User: The target is glutathione peroxidase from Gammaproteobacteria.

Target sequence: MYCAVFLMWFVTLTAWAAEPLLAHSYRPLAGQEPVDLQATYGGDVLLVVNTASKCGFTPQFEALEALHARYREQGFAVLGFPSGDFKEQEFDDEEAIREFCTLTYGVRFPMFEKVQVVGPQATGLYRDLLAATDAAPQWNFHKYLIGRDGRVLANWGSRTVPDDPEVVSAIERALREPR

Starting minibinder: STVEANRMIYYGMRYADSEVRRLRAEGSARALRRADHFERVYQMLAELGKNVEPDADELMRILALLNQ

Expert: All structures and outcomes here are computed, not measured.

User: Does Ala56Pro compromise binding relative to the starting design?

Expert: No, it's a predicted improvement. Neither alanine nor proline at this site in the binder's third helix holds a target contact. Binder Asp17 stops packing against target Arg159 but keeps their salt bridge. The contacts don't explain the gain. This mutant becomes the incumbent, the design that subsequent swaps build on.

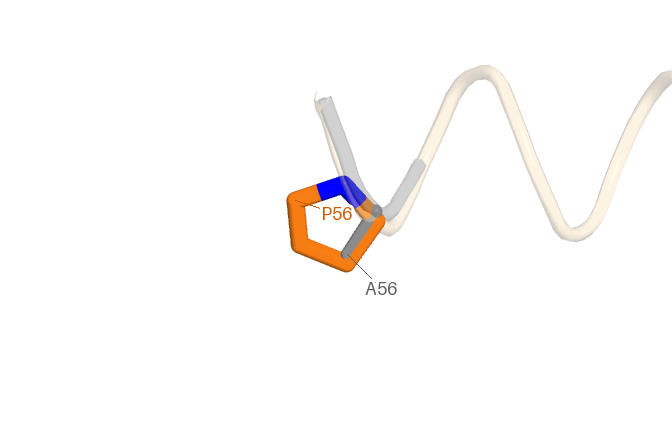
Ala56Pro, with no target residue near enough to draw; close-ups show old side chains in gray, new ones in orange and any target residues in blue. Here and below, any dashes link polar atoms that lie close in one sampled model; the discussion ignores those that don't recur across predictions.

User: If we introduce Arg7Phe/Tyr10Phe/Met13Trp/Asp17Gly, should we expect the binder to improve?

Expert: No, expect a steep decline. In the incumbent's first helix, Arg7 and Asp17 form salt bridges with target Glu62 and Arg159. Binder Tyr10 nestles against target Phe57, Pro59, Gln60 and Val161, and binder Met13 also meets Phe57. The mutant cannot be placed reliably. Lost charge pairs, extra bulk or a helix-loosening glycine could each contribute.

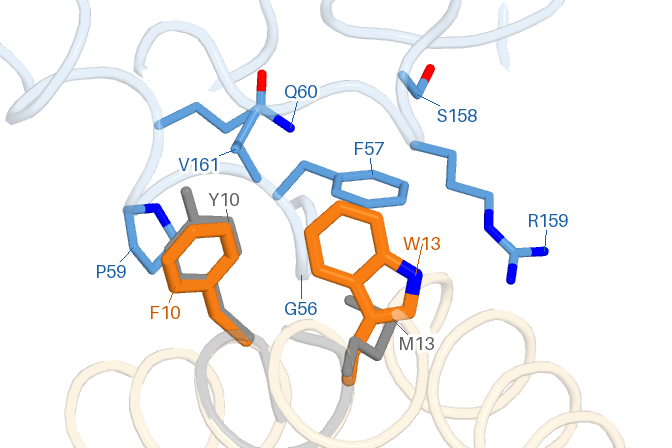
Tyr10Phe and Met13Trp overlaid on the incumbent's pose, near target Phe57, Pro59, Gln60 and Val161.

User: How does Asn6Asp look for binding?

Expert: Poor; predicted binding deteriorates. Asn6, in the binder's first helix, rests against target Gly56, while the mutant's placement is uncertain. Aspartate has nearly the same shape but is charged and cannot donate a side-chain hydrogen bond, which may suit this loop's backbone badly.

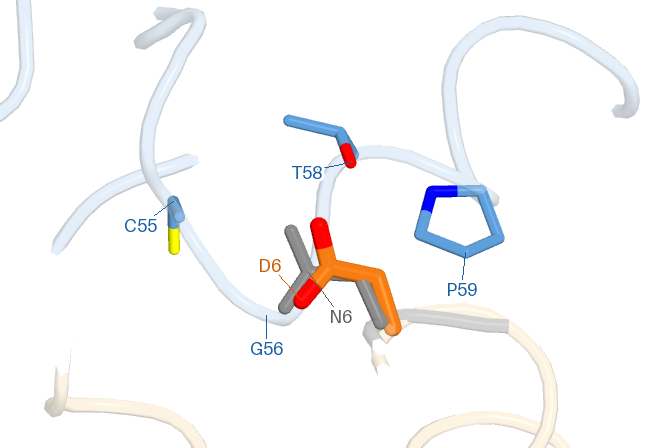
Asn6Asp beside target Cys55, Gly56, Thr58 and Pro59.

User: How does Ala46Glu change affinity for the target?

Expert: The prediction is that it rises. Alanine at this site in the binder's second helix has no lasting contact, whereas glutamate reaches target Phe57. Its methylene groups plausibly cover part of the ring, so even a charged residue can add packing. Glu46 is carried forward.

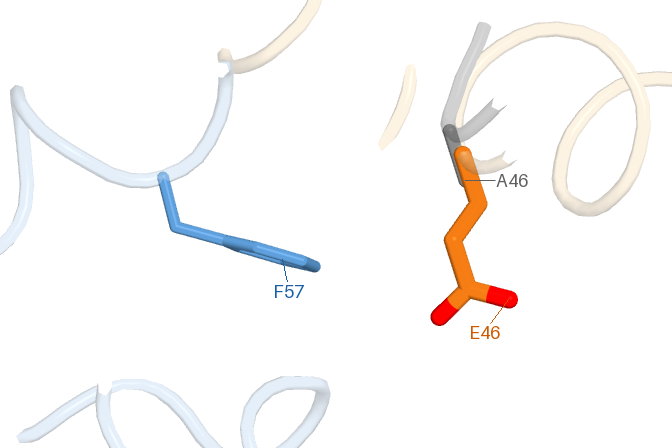
Ala46Glu beside target Phe57.

User: Does Tyr11Asp/Arg30Glu compromise binding relative to the incumbent?

Expert: No, modelled binding improves. These positions, in the binder's first and second helices, have no steady target partner before or after, and binder Arg7 loses its packing against target Tyr105. The binder becomes more negative, but the contacts offer no explanation, and neither swap can be credited alone. Both join the incumbent.

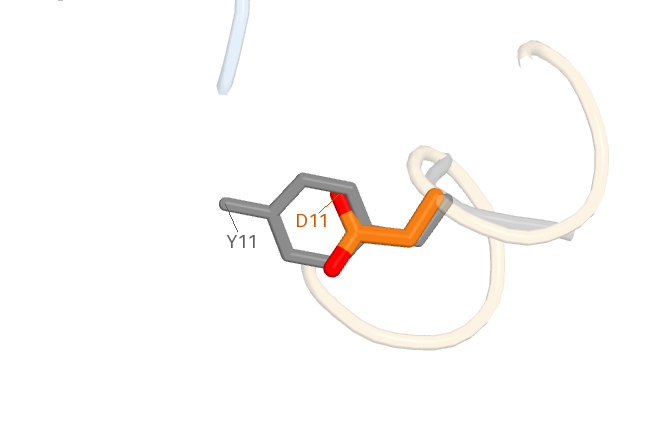
Tyr11Asp, with no target residue close enough to show.

User: With Tyr10Arg/Gly49Gln, should we expect improvement?

Expert: No, expect a large decline. Binder Tyr10 covers the largely nonpolar patch around target Phe57, Pro59 and Val161, and Gly49 in the second helix makes a backbone hydrogen bond to target Gly56. No dependable arrangement emerges for the mutant. Arginine may fit the patch poorly, and glutamine may crowd the backbones apart, though their effects aren't separated.

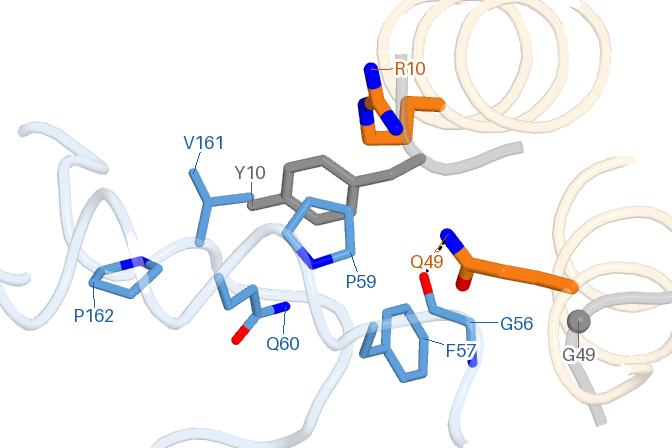
Tyr10Arg/Gly49Gln with target Gly56, Phe57, Pro59, Gln60 and Val161.

User: How does Glu26Asp/Asp57Glu look?

Expert: Unremarkable, with predicted binding about the same. These swaps, in the binder's first and third helices, preserve charge, and neither site engages the target before or after. The incumbent stays.

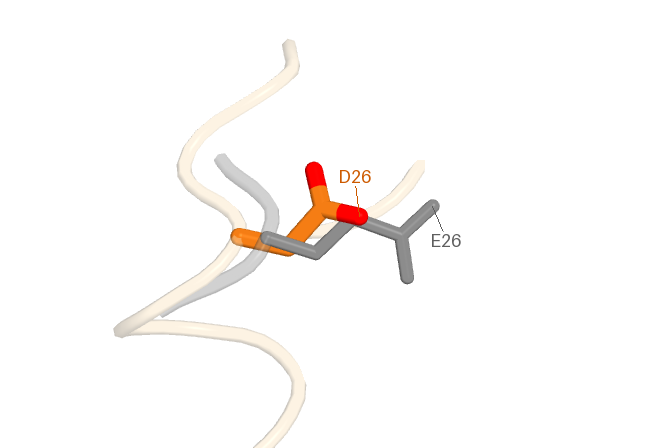
Glu26Asp from the paired swap, with no target residue in drawing range.

User: How does Glu26Asp alone change affinity?

Expert: It is expected to leave it about unchanged. Shortening this acidic binder side chain neither makes nor breaks a target contact. The swap isn't kept.

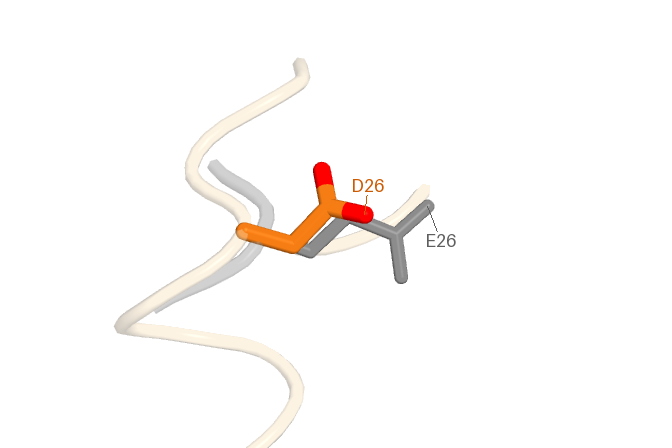
Glu26Asp, with no target residue near enough to appear.

User: Does Leu23Gly/Glu26Asp compromise binding?

Expert: No, it roughly matches the incumbent in the prediction. Both sites lie in the binder's first helix and lack steady target contacts in either version. Glycine can destabilize a helix, but no cost shows here. The incumbent stands.

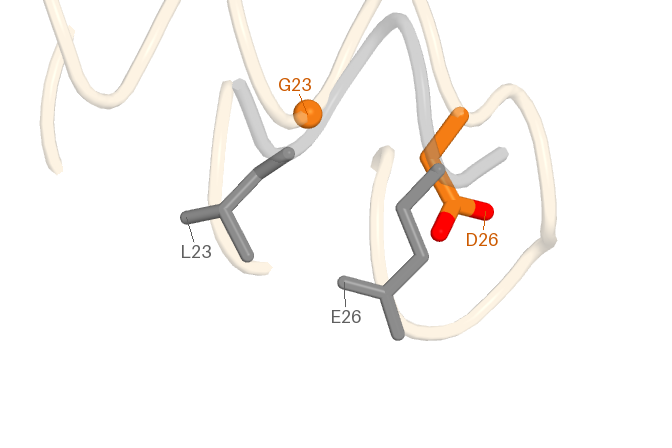
Leu23Gly/Glu26Asp, with the target too distant to draw.

User: If we introduce Asn6His, should the binder improve?

Expert: No, expect a decline. In the incumbent, Asn6 touches target Gly56 and hydrogen bonds to the backbone of target Cys55. Histidine keeps both and adds packing against target Lys54 and Cys55, but binder Glu46 loses target Phe57. The larger ring may shift the binder, gaining contacts locally at a cost elsewhere.

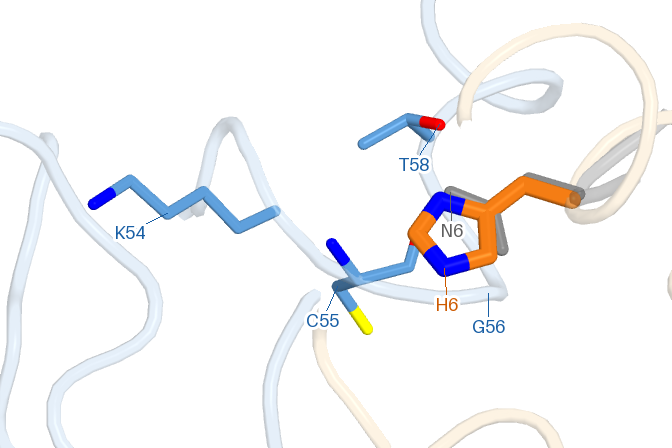
Asn6His beside target Lys54, Cys55, Gly56 and Thr58.

User: How does Met8Arg/Leu23Gly/Val52Thr/Asp57Glu look for binding?

Expert: Promising: computed binding improves. Of these binder sites, only loop position 52 contacts the target, leaning on its Lys54 as either valine or threonine. Threonine keeps the branched shape and adds a hydroxyl, which might suit a charged neighbor. Leu23Gly and Asp57Glu appear in earlier neutral mutants, hinting at Arg8 or Thr52, but the contacts don't settle it. All four enter the incumbent.

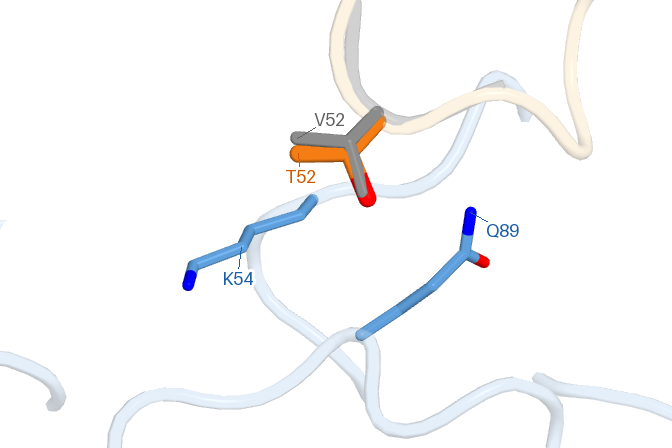
Val52Thr beside target Lys54 and Gln89.

User: How does Arg7Ile/Thr52Glu change affinity?

Expert: It is predicted to lower it sharply. Binder Arg7 lies against target Pro59 and pairs with target Glu62, while binder Thr52 meets target Lys54. Isoleucine cannot form that salt bridge, a possible cause. Glutamate could in principle pair with the lysine, but the mutant's position is too uncertain to tell.

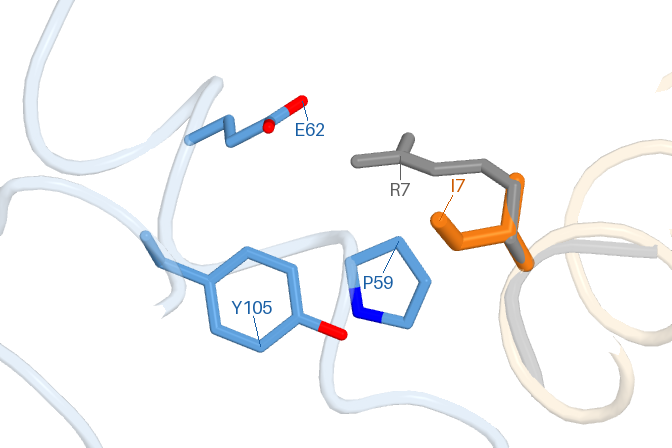
Arg7Ile overlaid on the incumbent's pose, with target Pro59, Glu62 and Tyr105.

User: Does Val3Phe compromise binding?

Expert: Yes, predicted binding suffers. Val3, early in the binder's first helix, sits against target Thr104. Phenylalanine keeps that contact and reaches target Tyr105, but binder Asn6 loses its hydrogen bond to target Cys55. The added bulk may nudge the helix out of place.

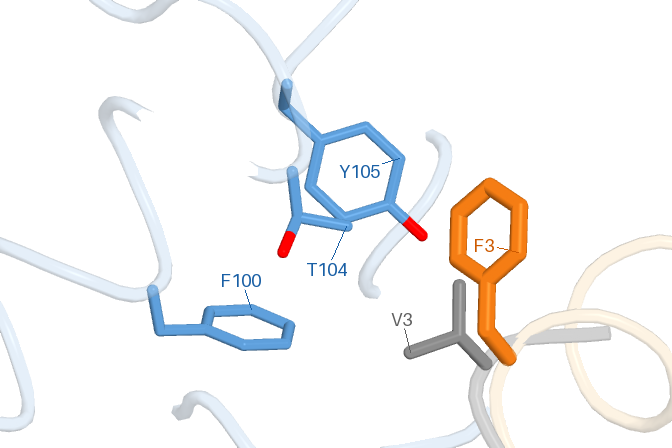
Val3Phe near target Phe100, Thr104 and Tyr105.

User: Should we expect Arg7Asn/Lys50His to improve the binder?

Expert: No, expect weaker binding. Binder position 7 trades target Pro59 and the Glu62 salt bridge for a hydrogen bond to target Tyr105. In the binder's second helix, His50 retains lysine's packing against target Trp139 and backbone bond to target Gln89, but loses target Lys87. Binder Asn6 also loses its bond to target Cys55. Either shorter side chain could be responsible.

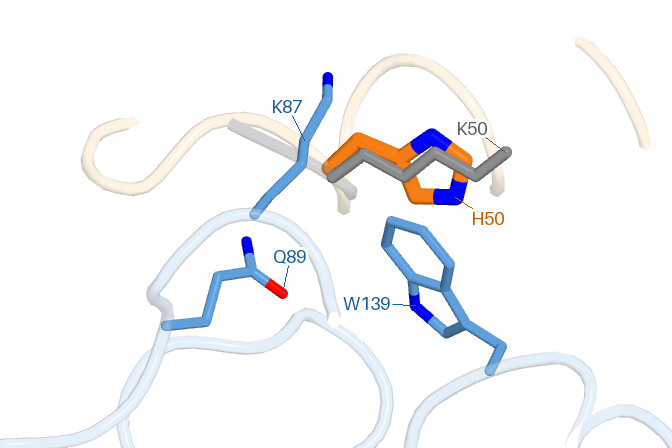
Lys50His among target Lys87, Gln89 and Trp139.

User: How does Arg7Ser/Glu46Asp look?

Expert: Poor; modelled binding weakens. Binder Ser7 gives up the salt bridge to target Glu62 and only grazes target Pro59, while binder Asp46 scarcely reaches target Phe57. Length may matter at both sites, although the pair doesn't reveal each one's share.

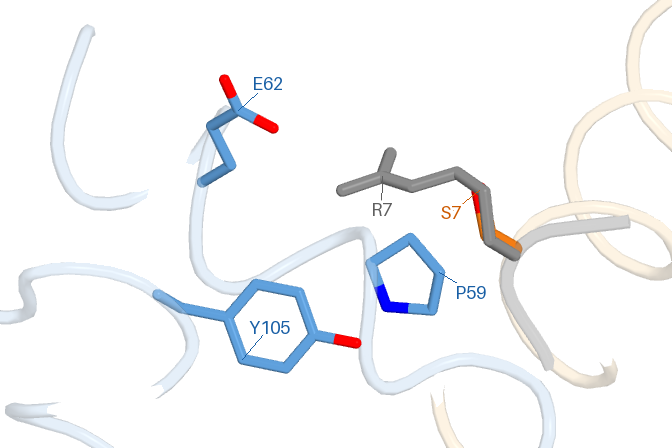
Arg7Ser near target Pro59, Glu62 and Tyr105.

User: How does Val3Met change affinity?

Expert: It probably lowers it, according to the prediction. Methionine still touches target Thr104, but binder Tyr10 slips off target Phe57. As with phenylalanine, a larger residue here seems to disturb contacts farther along the helix.

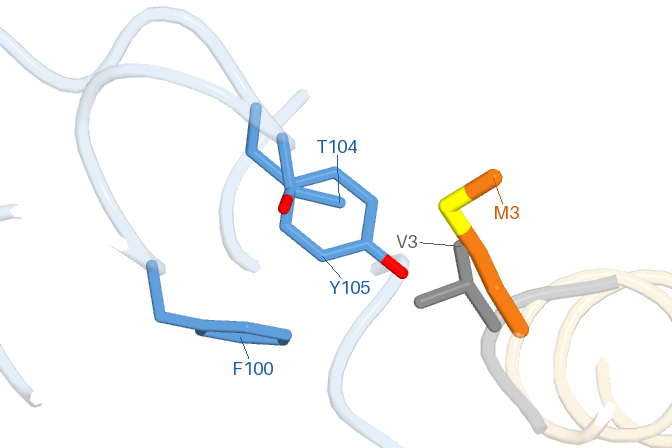
Val3Met near target Phe100, Thr104 and Tyr105.

User: Which design is best overall?

Expert: The incumbent carrying Met8Arg/Tyr11Asp/Leu23Gly/Arg30Glu/Ala46Glu/Val52Thr/Ala56Pro/Asp57Glu. It has a confidently modelled interface and is predicted to bind far better than the start.

Final sequence: STVEANRRIYDGMRYADSEVRRGRAEGSAEALRRADHFERVYQMLEELGKNTEPDPEELMRILALLNQ

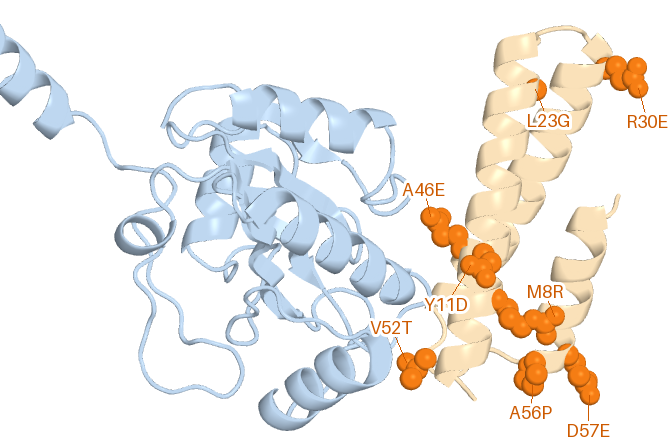
The final complex, with the target pale blue, the binder pale orange and side chains that differ from the start as orange spheres.

User: What does this target want from a binder?

Expert: The predictions favor covering target Phe57 and its neighbors with aromatic Tyr10 and the long side chains of Met13 and Glu46. They favor compact Val3 against target Thr104, and neutral Asn6 and tiny Gly49 against the target's Cys55 and Gly56 backbone. Binder Lys50 spans target Lys87 and Trp139, while small, branched Thr52 meets target Lys54.

Complementary charges complete the interface. Binder Arg7, Arg14 and Arg21 pair with target Glu62, Asp163 and Asp164, and binder Asp17 and Glu39 pair with target Arg159, where binder Tyr42 also packs. No single swap isolates these contributions.

The predictions disfavor extra bulk at binder position 3, aspartate or histidine at 6, and every combination tried that replaces Arg7 or Tyr10. An added contact is worth judging by what the rest of the interface loses.